Mutating a minibinder against a winged helix-turn-helix regulator

The starting design was an 87-residue minibinder that laid two helices against a winged helix-turn-helix transcriptional regulator from Natrinema zhouii. Every structure here is a model, and every effect on binding is a computed judgment of the modelled interface, not a measurement.

Target sequence: MPEQLPKAVADETPAVRLVYKTLEADGPHTQTELADATALTPRTVRDATATLENADLISSYNHPSDQRCTVYFSREMCDSSR

Starting binder: SAEEERQIRKALDKIGLVIKNSRRLLRSRSKRKRKATRRLLLFFRSVAEGDAGLAERLGKPEAKDLRANHATMSELIALAERKIAAN

This is the structural model for those sequences.
């Protein structure tokens, strides 16, 4: 059964698509949590989140009380457009 | 400082969007989506607590709004837990 991916990620690498699907399905993750969940290397996760953020498909937020704690999450969770 | 004020405003803007979208997402039939929403609310409630403290230390009126948002997110987390348990 085909997966439902936005067209914006359909042409991306398997790693980028996996990270997107993980955030869509399971909610917010840090980069370390993404690496653990996807079995991708930290560098691959960094590159994937950058790609997805540049495409405006995910967002991130750095926790002000913990400078190393940045979470990534699907844009739909904070998207101003309905 | 100007950086701290920008941090407080950024938090207010983002939390407002998270609260609005969370109300919609918690009506989803997807238990997975409700669980994801609960986790995001927990994260941003922690952000609100920290920035409310900062705003209070700076004497900024935004502290009241951040405390109100913290309370609203607590209510939404409880709602999410009930919906997850029922399904």
């Amino acid at each position: 059964m085909p997966e439902q991916l936005p067209k914006a990620v359909a042409d991306e690498t398997p790693a980028v698509r996996l990270v997107y699907k993980t955030l869509e399905a399971d909610g917010p993750h840090t980069q370390t949590e993404l690496a653990d969940a996807t079995a991708l290397t930290p560098r691959t996760v960094r590159d994937a989140t950058a790609t997805l953020e540049n495409a405006d498909l995910i967002s991130s937020y750095n926790h002000p009380s913990d400078q190393r704690c940045t979470v990534y999450f699907s844009r739909e969770m904070c998207d101003s457009s309905r | 400082s100007a950086e701290e004020e920008r941090q407080i405003r950024k938090a207010l803007d983002k939390i407002g969007l998270v609260i609005k979208n969370s109300r919609r997402l918690l009506r989803s039939r997807s238990k997975r989506k409700r669980k994801a929403t609960r986790r995001l609310l927990l994260f941003f409630r922690s952000v609100a607590e920290g920035d409310a403290g900062l705003a209070e230390r700076l004497g900024k009126p935004e502290a009241k709004d951040l405390r109100a948002n913290h309370a609203t997110m607590s209510e939404l987390i409880a709602l999410a837990e009930r919906k997850i348990a029922a399904n």

The binder's first helix ran past the target's Pro64 and Tyr61 to the stretch from Glu76 to Ser80. Its second helix reached from the target's Ala25 and Pro28, across the strand residues Tyr61, Val71 and Phe73, to the loop holding His63 and Pro64. Each design below was made from the best one so far, the incumbent, and compared with it.

The first design put tryptophan in place of Phe43 and tyrosine in place of Gly50, both on the binder's second helix. Taken together, the mutations appeared to favor predicted binding. Phe43 had rested on the target's Tyr61, His63 and Val71, and tryptophan kept His63 and Val71. Gly50 had only grazed the target's Ser65, whereas tyrosine lay against Pro64 and Ser65, and the binder's Asp51 now met Pro64 too. Aromatic rings pack well against proline, so covering this loop plausibly helped, though the credit cannot be divided. Both mutations were carried forward.

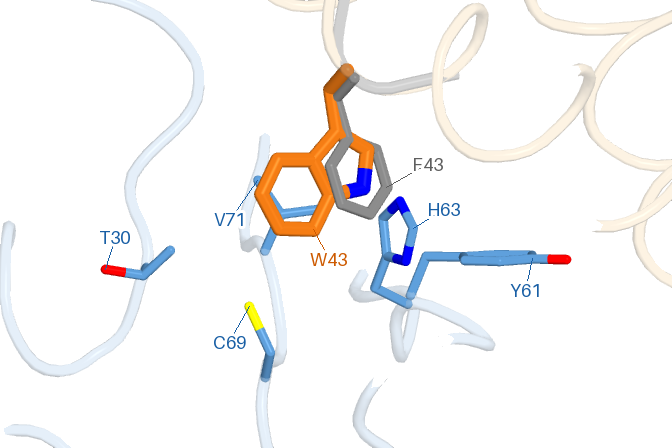
Tryptophan in place of Phe43 near the target's His63 and Val71, with the old side chain gray, the new one orange and target residues blue. Each close-up shows one of several predicted models, with close polar atoms joined by dashes; the description keeps to bonds found in a majority of the models.

Next came tryptophan in place of Lys33 and histidine in place of Phe44. Introduced into the binder, they gave a predicted affinity that was severely compromised, and the complex could not be placed with confidence. Lys33 had formed a salt bridge with the target's Glu76, and Phe44 had nestled against its Tyr61 and Phe73. Losing the charge pair or putting a polar ring on that aromatic patch could each have been responsible. The incumbent stayed.

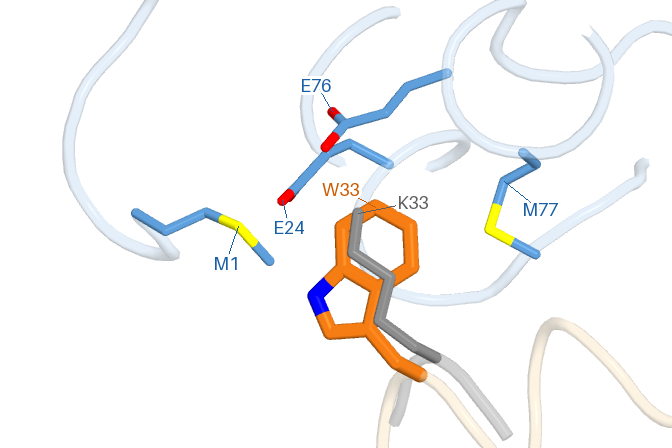
Tryptophan in place of Lys33, with the target's Glu24, Glu76 and Met77.

Another design had isoleucine in place of Val47. Against the incumbent, this variant was predicted to bind more weakly, and it was dropped. Both side chains touched the target's Tyr61, His63 and Pro64, but with isoleucine the binder's Asp51 lost Pro64 and its Asn21 lost packing on Cys78. Valine may already have filled the space, so that an extra carbon nudged the binder outward.

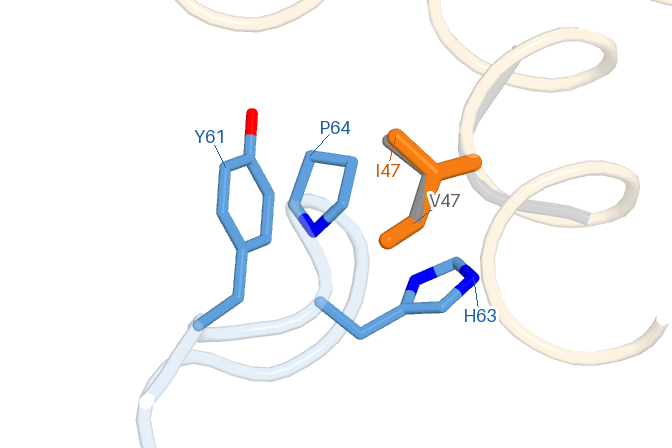
Isoleucine in place of Val47, with the target's Tyr61, His63 and Pro64.

On the first helix, glutamine went in place of Lys14. Predicted binding after this mutation was improved. Lysine had lain against the target's Tyr61 and Cys78, and glutamine kept only Tyr61, while the binder's Asn21 gained packing on Asp79 and its Trp43 on Thr70. One reading is that this largely nonpolar spot preferred an uncharged side chain, letting the rest of the binder settle. This design became the incumbent.

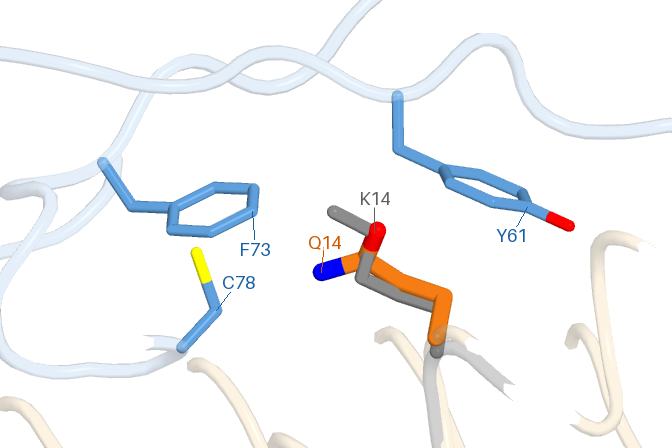
Glutamine in place of Lys14, with the target's Tyr61, Phe73 and Cys78.

When glutamine in place of Asn21 and glutamate in place of Arg39 were introduced together, modelled binding was weakened. Asn21 had hydrogen-bonded to the backbone of the target's Asp79, and the longer glutamine bonded to the backbone of Glu76 instead. Arg39 had bonded to the backbone of the target's Asp26 and leaned on Pro28, while glutamate hardly reached either. A carboxylate cannot donate a hydrogen bond to a backbone carbonyl and is an awkward neighbor for aspartate, but either mutation may have contributed. Neither was kept.

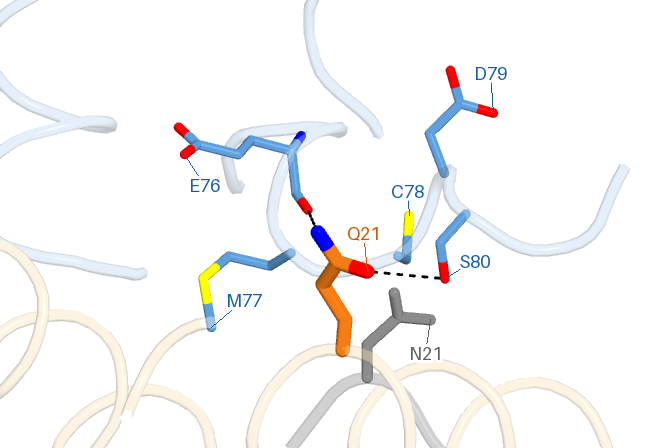
Glutamine in place of Asn21, with the target's residues from Glu76 to Ser80.

The following design combined leucine in place of Asn21 with phenylalanine in place of Trp43. This pair sharply weakened predicted affinity and was discarded. Leucine could not make asparagine's hydrogen bond and touched only the target's Met77, giving up Cys78 and Asp79. Trp43 had by now spread over the target's Thr30, His63, Cys69, Thr70 and Val71, and the smaller ring lost both threonines while regaining Tyr61. The binder also shifted, and its Ala11 lost a backbone hydrogen bond to Tyr61. Loosening both helices at once may explain the size of the drop.

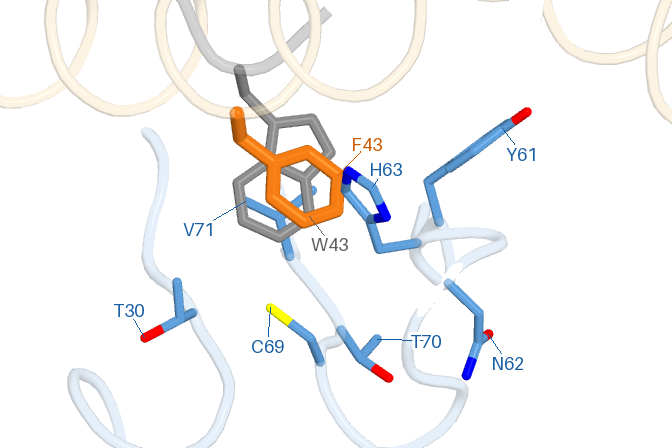
Phenylalanine in place of Trp43, with target residues including Thr30, Tyr61, His63 and Val71.

Then glycine went in place of Leu40. Taken on its own, it appeared to disfavor predicted binding strongly. Leucine had sat among the target's Pro28, Phe73 and Met77, whereas glycine merely brushed Pro28 and Met77. This probably left a hole in a hydrophobic patch, and glycine also tends to destabilize helices. New contacts elsewhere did not compensate, and Leu40 stayed.

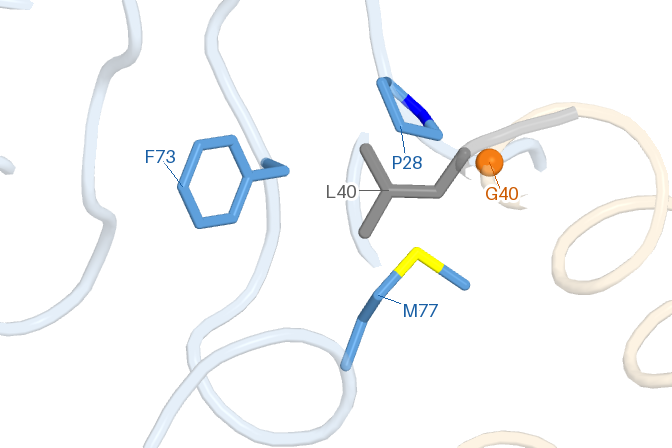
Glycine in place of Leu40, with the target's Pro28, Phe73 and Met77.

Methionine was tried in place of both Gln14 and Leu25. Introduced into the binder, the pair gave a computed affinity that was about conserved. Met14 added the target's Phe73 and Cys78 to the contact with Tyr61, and Met25 added Glu76 to the contact with Met77. However, the binder's Lys33 lost its salt bridge to Glu76 and its Trp43 lost Thr30, so gains and losses may have cancelled. The incumbent was retained.

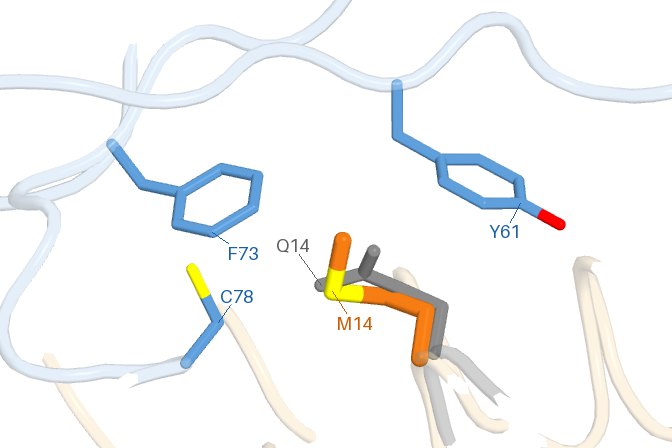
Methionine in place of Gln14, with the target's Tyr61, Phe73 and Cys78.

The next design had leucine in place of Tyr50. Set against the incumbent, the variant was predicted to bind far more weakly and was not kept. Tyrosine had covered the target's Pro64 and Ser65, while leucine met His63 and Pro64, and the binder's Leu17 and Trp43 lost some packing elsewhere. This single mutation suggested that being hydrophobic was not enough here, and that the loop suited tyrosine's long, flat side chain.

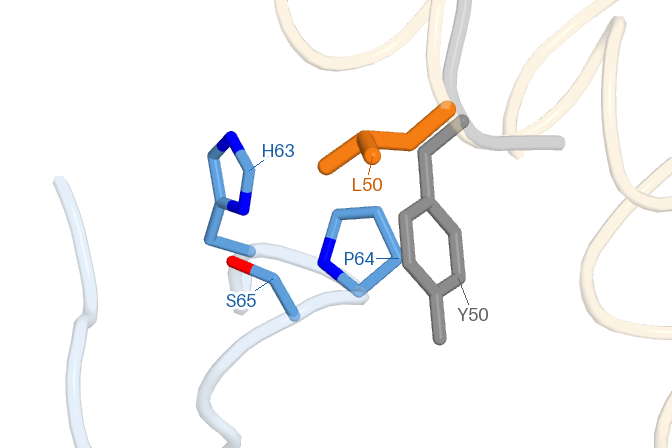
Leucine in place of Tyr50, with the target's His63, Pro64 and Ser65.

Methionine in place of Gln14 returned, this time with tryptophan in place of Arg34. Modelled binding after these mutations was improved. Met14 kept the target's Tyr61 and added Cys78, a reasonable fit for a flexible, nonpolar side chain. Neither arginine nor tryptophan at the binder's position 34 made a lasting contact with the target, so any effect there was presumably indirect. Since Met14 had brought no net gain alongside Met25, it cannot simply take the credit. Both mutations entered the incumbent.

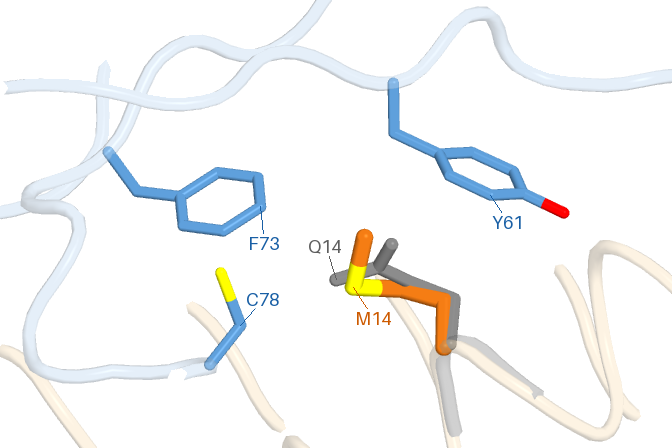
Methionine in place of Gln14, shown beside the target's Tyr61, Phe73 and Cys78.

When alanine in place of Asn21 and glycine in place of Asp51 were introduced, predicted binding was weakened. Alanine still touched the target's Met77 and Cys78 but lost Asp79 and its backbone hydrogen bond, and glycine gave up the contact with Pro64. Every replacement of Asn21 had now lost that bond and fared worse, which hinted that it mattered, although each came with a second mutation. The incumbent stood.

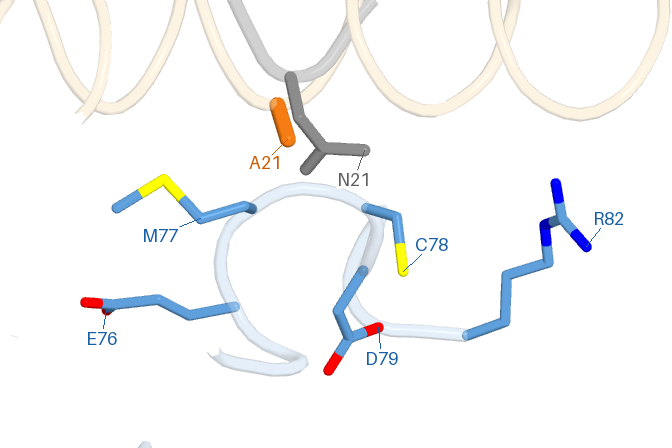
Alanine in place of Asn21, with the target's Glu76, Met77, Cys78 and Asp79.

Leucine in place of Phe44 left predicted affinity about as it was. Leucine held on to the target's Tyr61 but lost Phe73, which the binder's Met14 then picked up. The two binder residues seemed able to share the job of covering this patch, so an aromatic ring was apparently not essential. With no clear gain, Phe44 stayed.

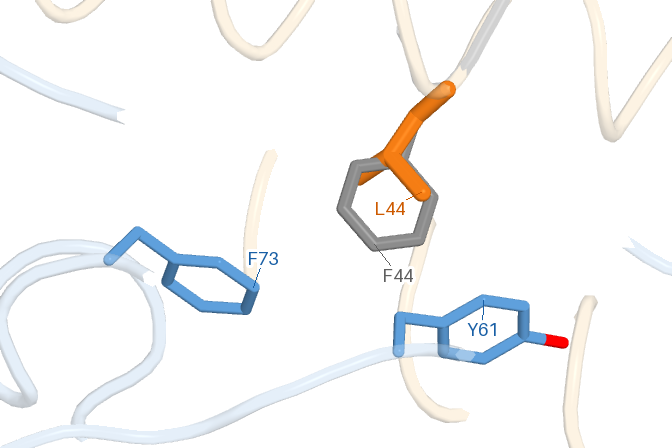
Leucine in place of Phe44, with the target's Tyr61 and Phe73.

Another design carried valine in place of Lys10 and aspartate in place of Leu40. Taken together, they appeared to disfavor predicted binding heavily, and no reliable binding position emerged. Lys10 had rested on the target's Tyr61, and Leu40 on its Pro28, Phe73 and Met77. Burying a charge among those nonpolar residues would be costly, and the glycine result also points toward position 40, though valine was not tested separately. Both were dropped.

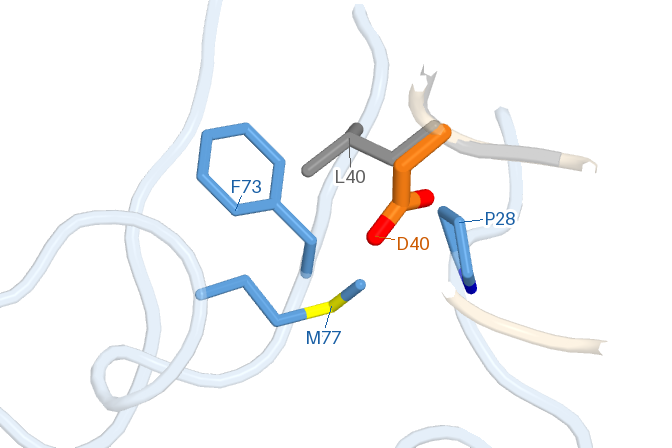
Aspartate in place of Leu40, laid onto the earlier design's pose, with the target's Pro28, Phe73 and Met77.

Isoleucine in place of Val18 gave an expected affinity that was essentially conserved. Valine had only skimmed the target's Met77 and Cys78, while isoleucine packed against Phe73 and Cys78. There seemed to be room for the extra carbon, but the contacts do not explain why it brought no benefit. Val18 remained.

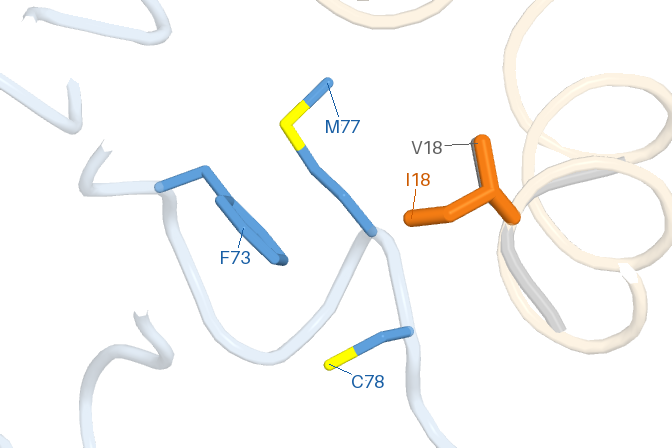
Isoleucine in place of Val18, with the target's Phe73, Met77 and Cys78.

Glycine in place of Leu17 was paired with tyrosine in place of Lys33. Compared with the incumbent, the variant was predicted to bind more weakly. Leu17 had packed against the target's Cys78 and Ser80, and glycine scarcely reached Cys78. Tyr33 traded the salt bridge with the target's Glu76 for packing on Glu24. The binder's Lys35 found a salt bridge to Asp26, but this apparently did not make up for the losses. Neither mutation was carried forward.

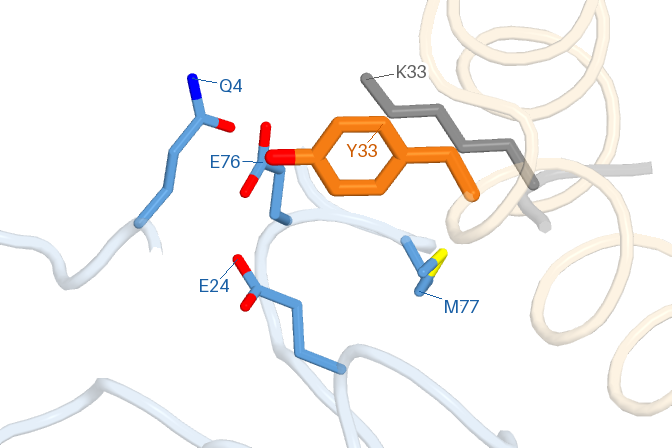
Tyrosine in place of Lys33, with the target's Glu24, Glu76 and Met77.

Predicted binding after putting isoleucine in place of Lys10 was essentially unchanged. Both side chains lay against the target's Tyr61, suggesting that the contact relied on lysine's hydrocarbon stem more than its charge. The incumbent was kept.

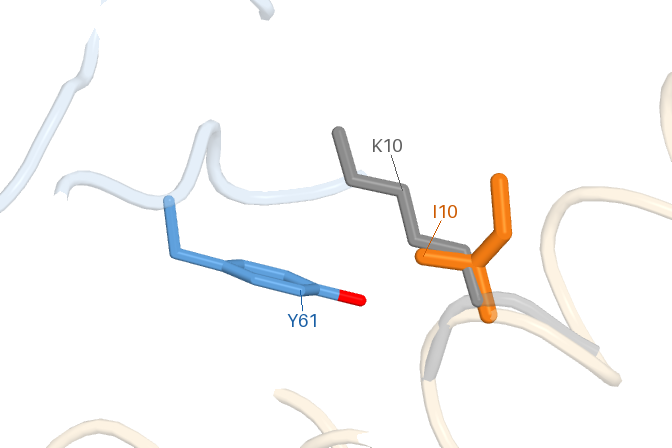
Isoleucine in place of Lys10, with the target's Tyr61.

The best design overall was therefore the one that paired Met14 with Trp34, on top of the earlier Trp43 and Tyr50. It was predicted to bind far better than the start, with a confidently modelled interface.

Final binder: SAEEERQIRKALDMIGLVIKNSRRLLRSRSKRKWKATRRLLLWFRSVAEYDAGLAERLGKPEAKDLRANHATMSELIALAERKIAAN

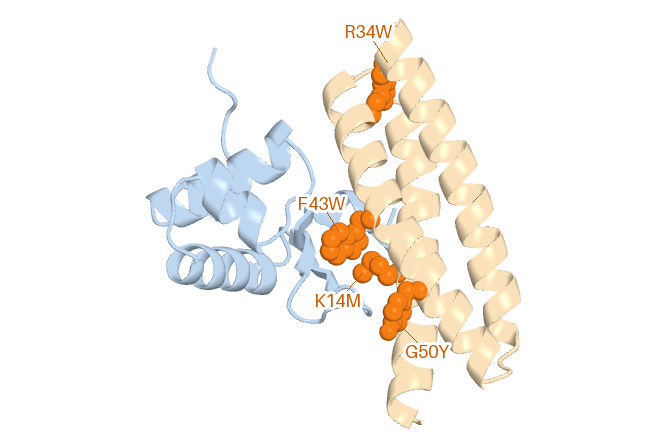
The final complex, with the target pale blue, the binder pale orange and the side chains that differ from the start as orange spheres.

For this target, the predictions favor a hydrophobic center with closely fitted side chains. Binder position 40 wants a nonpolar residue such as leucine against the target's Pro28, Phe73 and Met77, and position 50 prefers tyrosine to leucine over Pro64 and Ser65. Position 47 suits valine better than isoleucine. The favored designs also had tryptophan at 43 over the target's His63 and Val71, and uncharged glutamine or methionine at 14 against Tyr61. Position 44 accepts phenylalanine or leucine, and positions 10 and 18 tolerate isoleucine.

Around that center, the predictions favor keeping the binder's Asn21 for the backbone of the target's Asp79, Leu17 for Cys78, and Lys33 and Arg39 facing the acidic rim, although the evidence for these comes from paired mutations. They argue against trimming packed side chains to glycine, putting polar or charged groups into the hydrophobic center, and placing a negative charge beside the target's Asp26.